Substitutions in a minibinder designed against Linum TFB5

The target is the general transcription and DNA repair factor IIH subunit TFB5 from Linum.

Target sequence: MVGNASTEGVFIACDILMAQLIIHMNDLKAPSEKFIVRVLDEKHLFVLPDAAGMIRKAISKSRKQNSFQRPS

Starting binder sequence: SRPIRFSIDPDDDDEVSENVRRVLRAMGIDVNVEEFIRLLKRKRFSLTGEVDEDGIVIRRVREPEENLEEVLRFGIRLADAMVRVYEEAQ

The predicted pose of the binder on its target:
């Protein structure tokens, strides 16, 4: 029995600043909670499937904070 | 505004969506698109993806193999093509 798990993950393509945010989020995780499998380049990451929701929310939140329609 | 979705499922014998073909053509795989899709299915490549203003989420499920690096490089080309198809549709 070889302990080969299927390689499954989520491919993330985003701008450079967003990739830096995601890498920073990963750096803050405890070793058992790291979620980045591979940093492919400055705009491309391969992450564990369980992290996809968290990452999508972080990207969406960041875009809303940087996009002003009207101040309240 | 609306996401563009595509999928390749190795267990599905149905036709592949036009979005998948458009993406492959944008990658320069326009002469042999059908043969390339058959190759992906033979390798058990499973891919679902969407692109919107927030980014791209691509899932891949496959048996363990030593070619992960090659698959991830392909993923970069695929993601760039998906963005181009999305931008052309807006």
């Amino acid at each position: 029995m070889v302990g080969n798990a299927s390689t499954e993950g989520v491919f993330i393509a985003c701008d450079i600043l967003m990739a830096q945010l995601i890498i920073h989020m990963n750096d803050l995780k405890a070793p058992s909670e790291k979620f980045i499998v591979r940093v492919l380049d400055e705009k491309h990451l391969f992450v564990l499937p369980d992290a996809a929701g968290m990452i999508r929310k972080a990207i969406s939140k960041s875009r809303k904070q940087n996009s002003f329609q009207r101040p309240s | 505004s609306r996401p563009i979705r595509f999928s390749i499922d190795p267990d599905d014998d149905d036709e592949v969506s036009e979005n998948v073909r458009r993406v492959l053509r944008a990658m320069g795989i326009d002469v042999n698109v059908e043969e390339f899709i058959r190759l992906l299915k033979r390798k058990r490549f499973s891919l679902t993806g969407e692109v919107d203003e927030d980014g791209i989420v691509i899932r891949r499920v496959r048996e363990p193999e030593e070619n992960l690096e090659e698959v991830l490089r392909f993923g970069i080309r695929l993601a760039d093509a998906m963005v181009r198809v999305y931008e052309e549709a807006q």

All structures and binding outcomes described here are computed predictions, and none has been measured experimentally.

1. The V57P, V61N variant is expected to bind the target less tightly than the starting design, which remains the running best. Neither can be placed reliably on the target, so contacts cannot explain the difference. Both positions lie in the binder's third strand, where proline, lacking an amide hydrogen, may hinder strand pairing.

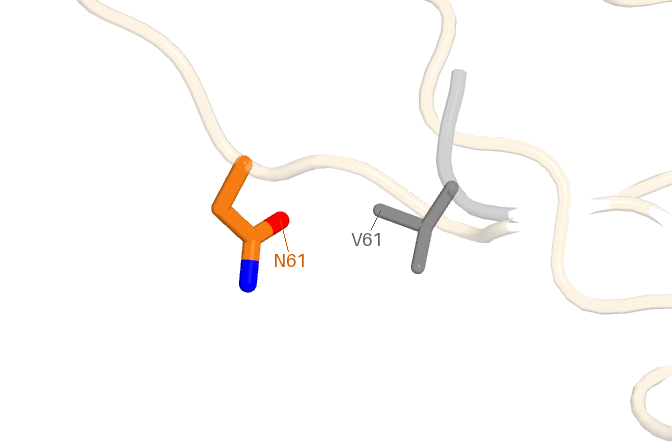
V61N, with the earlier binder superimposed on the candidate's pose, the old side chain in gray and the new in orange; target residues, blue in the close-ups, are too distant to appear here. In every panel, a dashed line is a polar contact in that particular model; the text goes by what most predictions agree on, which may be fewer bonds.

2. In predicted binding, the E69D, D80E variant is greatly improved, and it becomes the running best. A well-defined complex now emerges. D69, in the binder's third helix, forms a salt bridge with target R38, while E80 in the same helix makes no lasting contact. The shorter acid may position its charge well for the arginine, although neither substitution is tested alone.

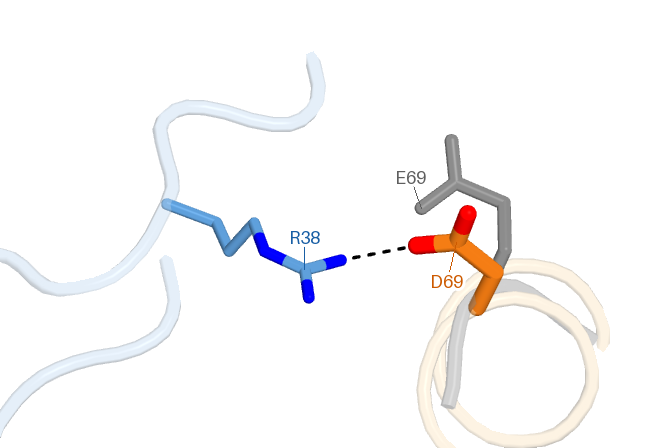
E69D beside target R38.

3. The binder is altered by V61T and P64L. Its predicted grip on the target is thereby much loosened, and both are discarded. In the running best, V61 in the third strand pairs its backbone with target G9 and rests against target F46, while P64 grazes target A5 and S6. The candidate has no reliable placement, perhaps because threonine brings a hydroxyl to a nonpolar contact or because leucine frees a backbone that proline restrains.

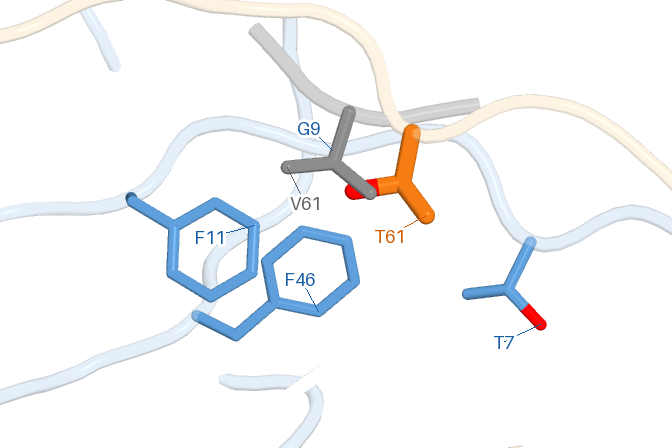
V61T with target T7, G9, F11 and F46.

4. Carrying V61T, E63A and E65R, the binder forms a modelled interaction that is weaker than that of the running best, which stands. T61 retains the contacts with target G9 and F46, and A63 keeps the backbone hydrogen bond to target T7. In the following loop, R65 preserves the backbone bond to target A5 but lacks the glutamate's hydrogen bond to target T7. Binder R59 gains packing against target F11. Intact strand pairing thus seems insufficient to preserve predicted affinity.

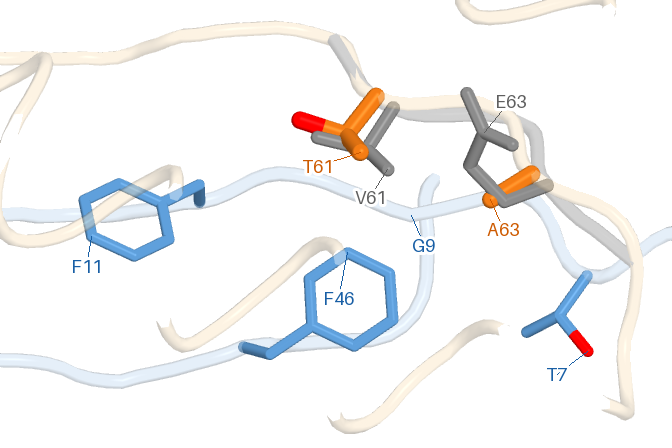
V61T and E63A with target T7, G9, F11 and F46.

5. The E53D, D54E, L68I variant is predicted to be a far weaker binder than the running best and is set aside. Beforehand, binder loop residues E53 and D54 both lie against target R63 and form salt bridges with it, while L68 in the third helix contacts target T7 and F46. Afterwards, no dependable binding mode is found. Charge is conserved, so the altered reach of the acids or the branching of isoleucine may be responsible.

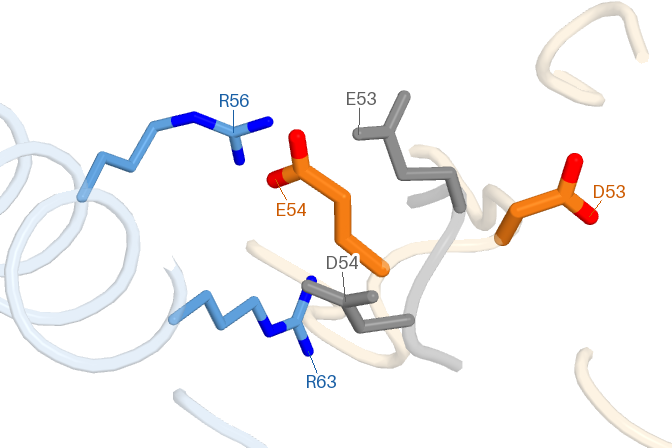
E53D and D54E with target R56 and R63.

6. If E53T and L72M were made, binding would be predicted to suffer severely, so neither is kept. The candidate again lacks a well-defined position on the target. Threonine removes a charge that pairs with target R63, and flexible methionine replaces a helical leucine seated against target L40 and F46. Either could account for the result.

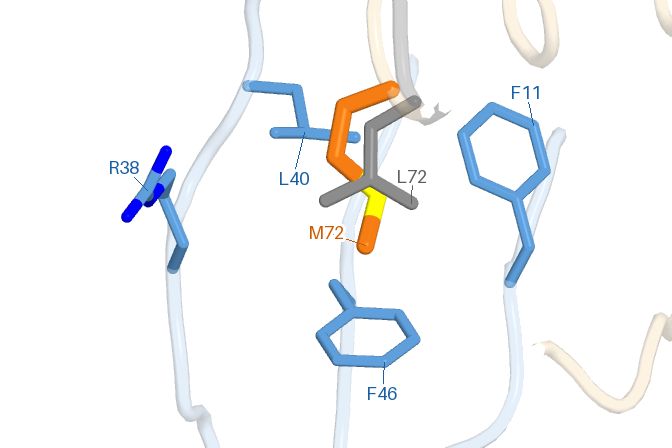
L72M with target F11, R38, L40 and F46.

7. The V31E, G75H variant is expected to bind more tightly than the running best and takes its place. G75, in the binder's third helix, only brushes target F11, whereas H75 packs against it. A ring plausibly covers the phenylalanine better, and replacing glycine may also steady the helix. Loop position 31 has no persistent target contact with either residue, though an indirect contribution cannot be excluded.

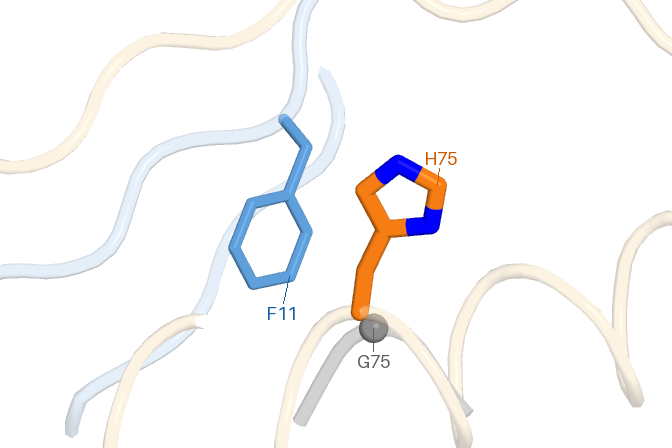
G75H beside target F11.

8. In computed binding, the I56L, R59W, A79E variant is badly impaired and is not retained. In the binder's third strand, L56 keeps the isoleucine's contact with target I59 but loses target C14, while W59 adds packing to its backbone bond with target F11. In the third helix, E79 gives up alanine's contact with target F11 to touch target A13 and hydrogen-bond to target H44. Binder L68 also leaves target R38. The new contacts may not repay the cost of placing a charge beside a nonpolar patch.

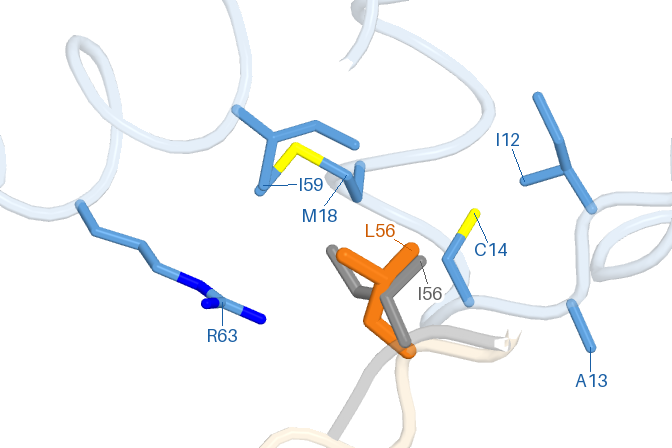
I56L with target I12, A13, C14, I59 and R63.

9. The binder is altered by R59M, E65R and R77A. Its modelled grip is thereby tightened, and this candidate becomes the running best. M59 keeps the backbone bond to target F11 and adds side-chain packing, which suits a flexible, nonpolar residue. R65 makes a backbone bond to target A5, where E65 in the preceding best only skims target A5 and T7. Helix position 77 has no steady contact before or after. Binder E50 and D52 gain salt bridges with target R56 and R63 respectively, while binder D54 and L68 lose packing against target R63 and R38. Credit cannot be assigned to a single substitution.

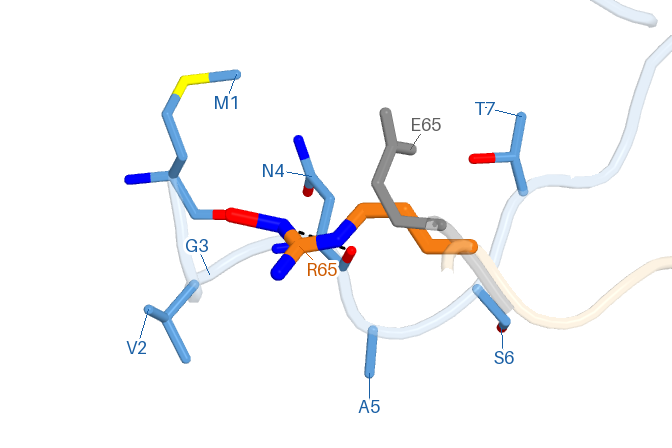
E65R with the target's N-terminal segment, M1 to T7.

10. Carrying G49A and V61T, the binder forms a predicted interaction much weaker than that of the running best, and both are dropped. T61 still pairs with target G9 but no longer packs against target F46, and binder R65 loses its bond to target A5. Position 49, in the second strand, has no lasting target contact either way, so any effect of its added methyl group is probably internal to the binder.

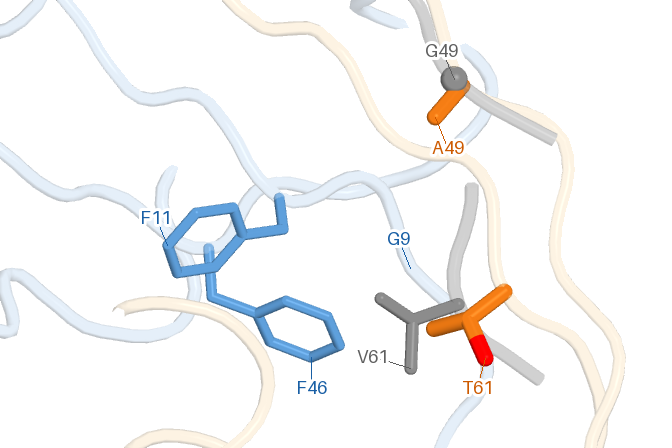
G49A and V61T, with target G9, F11 and F46.

11. The V61T, P64L variant, now built on the current running best, is a weaker binder by prediction and is rejected. T61 keeps the bond to target G9, but both it and binder L68 lose target F46, and L64 lacks proline's light contact with target A5 and S6. Binder R60 and L72 gain packing with target V10 and R38 respectively. V61T has accompanied a predicted decline in each of its appearances so far, suggesting a preference for valine, though it never appears alone.

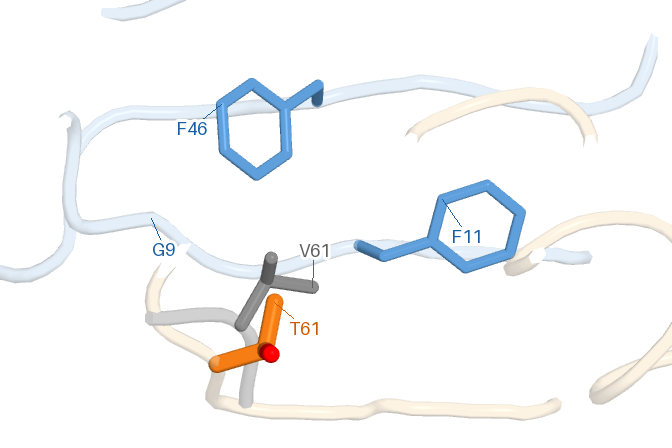
V61T with target G9, F11 and F46.

12. If D52Y and L68H were made, predicted binding would be heavily compromised, so the running best is unchanged. Y52, in the second strand, replaces a salt bridge to target R63 with glancing contact at target R56 and R63. H68 leaves target F46 and only grazes target R38. Binder I58 gains contact with target I12, which apparently cannot offset the loss of charge pairing and nonpolar packing.

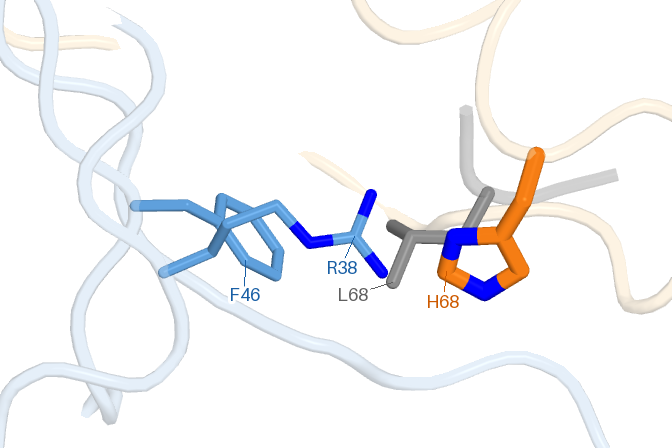
L68H with target R38 and F46.

13. The E63M, R65E variant is expected to bind about as well as the running best and is not adopted. Both positions keep their backbone bonds, while M63 adds packing against target F46 and E65 against target A5 and S6. Binder R60 gains a salt bridge with target E8 and contact with target V10, and binder L72 reaches target R38. However, binder L68 and A79 lose target F46 and F11 respectively, so gains and losses may cancel.

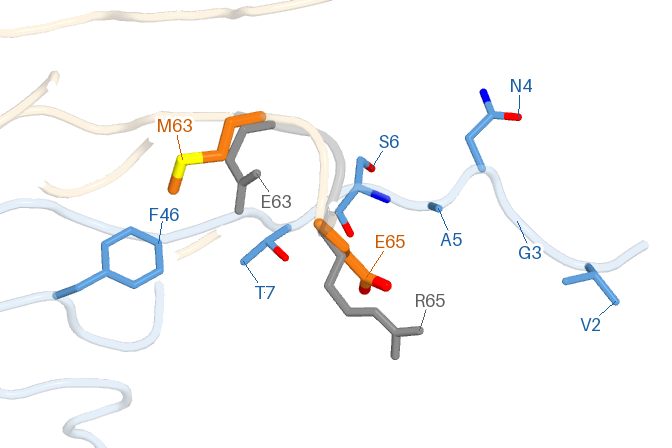
E63M and R65E with target V2 to T7 and F46.

14. In predicted binding, the R65E, H75L variant is essentially unchanged, and the running best stays. L75 packs against target F11 as histidine does, suggesting that this contact needs no ring. E65 has no steady target contact, binder V61 loses target F46, and binder L72 gains target R38. The backbone bond from position 65 to target A5 therefore appears dispensable here.

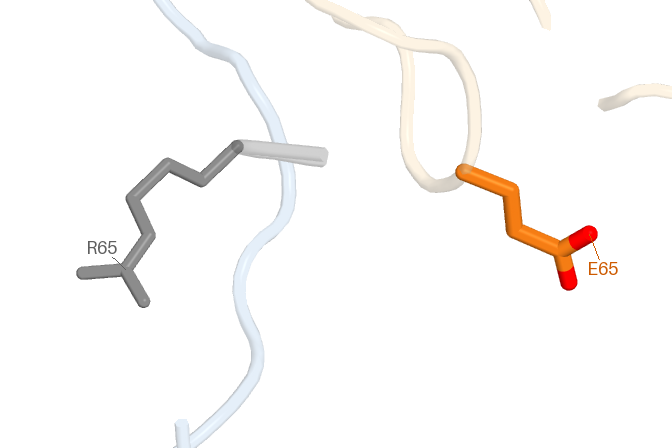
R65E, with the earlier binder superimposed on the candidate's pose and no target residue near enough to be drawn.

15. The binder is altered by I56W and M59I. Its computed grip is thereby greatly loosened, and neither is carried forward. W56 adds target I12 and R63 to the existing contacts with target C14 and I59, while binder I59 preserves methionine's interactions with target F11. Binder D52 shifts its salt bridge from target R63 to R56, and binder D54 and L72 gain packing with target R63 and R38. The contacts do not readily explain the decline, though tryptophan may crowd the site.

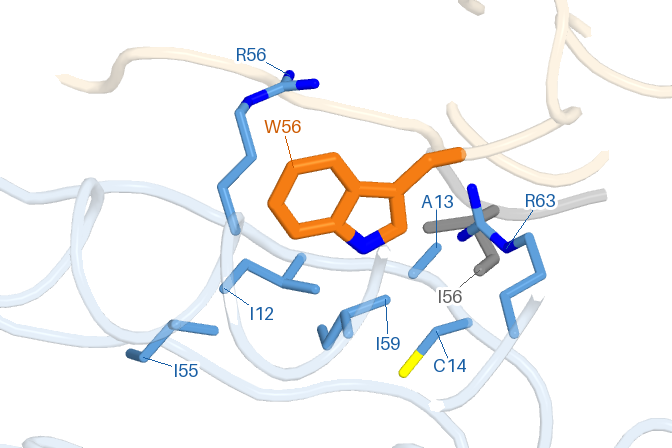
I56W with target I12, C14, R56, I59 and R63.

16. Carrying M59Y and R65I, the binder forms an interaction predicted to be far weaker than that of the running best, and both are discarded. Y59 retains the backbone bond and packing with target F11, while I65 trades the bond to target A5 for packing against target T7. Binder L68 loses target F46, although binder I58, R60 and L72 gain contacts with target I12, E8 and R38 respectively. Similar losses are tolerated in candidates 13 and 14, leaving the cause uncertain.

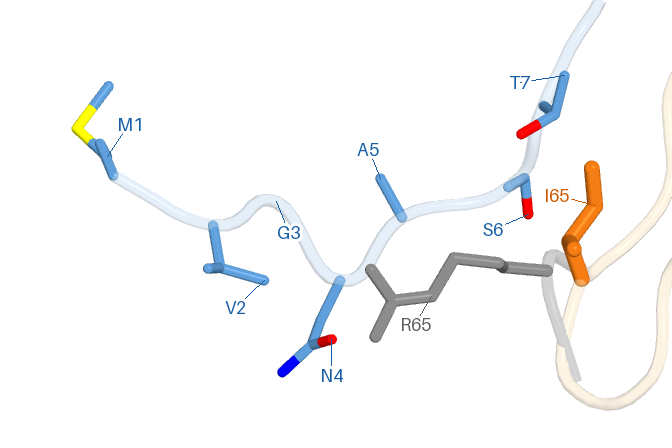
R65I with target M1 to T7.

17. The L72K, I76L variant is predicted to be a much weaker binder than the running best and is rejected. In the running best's third helix, L72 rests against target L40 and F46, and I76 against target F11, L40 and H44. The candidate cannot be placed reliably. Lysine's charge probably suits this nonpolar surface poorly, especially near target R38, though the altered shape at position 76 may contribute.

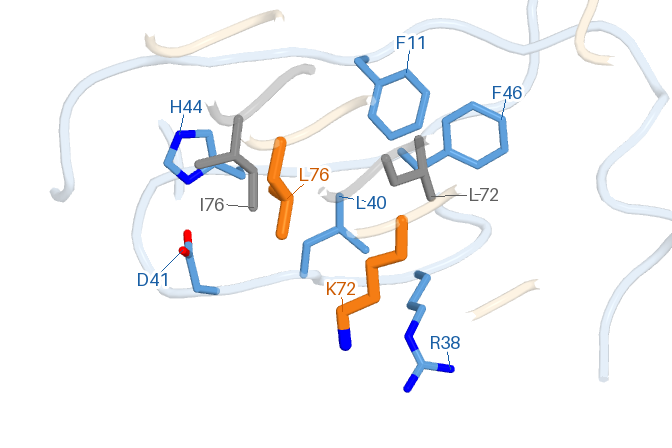
L72K and I76L with target F11, R38, L40, D41, H44 and F46.

The best design overall is candidate 9, which carries V31E, R59M, E65R, E69D, G75H, R77A and D80E. It has a confidently modelled interface and is predicted to bind far better than the starting design.

Final binder sequence: SRPIRFSIDPDDDDEVSENVRRVLRAMGIDENVEEFIRLLKRKRFSLTGEVDEDGIVIMRVREPRENLDEVLRFHIALAEAMVRVYEEAQ

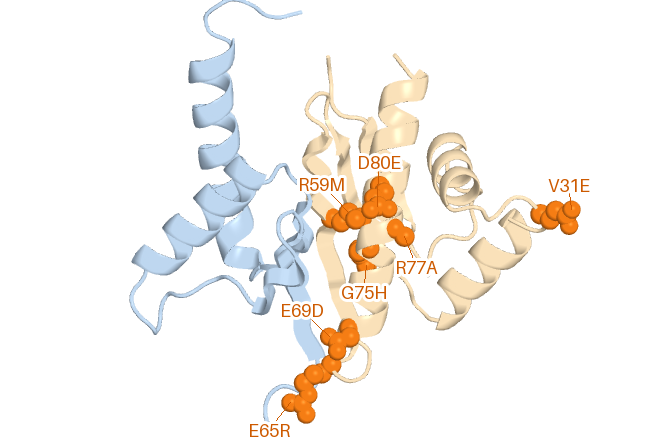
The whole final complex, with the target in pale blue, the binder in pale orange and side chains that differ from the start as orange spheres.

The predictions favor a binder that pairs a strand with the target, through the backbones of binder V57, M59, V61 and E63 with target A13, F11, G9 and T7. Along this strand they favor moderately sized nonpolar side chains: isoleucine at 56 against target C14 and I59, methionine at 59 against target F11, and valine at 61 against target F46. Binder L68, L72, I76 and A79 supply a nonpolar helical face over target F11, L40, H44 and F46, joined by histidine or leucine at 75. Acids at binder positions 50, 52, 54 and 69 meet target R56, R63 and R38. Positions 63 and 65 appear more permissive, tolerating methionine and glutamate together.

Since the substitutions are always made in combination, the cautions are inferences. The predictions argue against threonine at binder position 61, bulky aromatics at 56 and 59, polar or charged residues at 68, 72 and 79, and removing or reshaping the acids that face target R63. They favor preserving side-chain fit and charge pairing over simply adding contacts.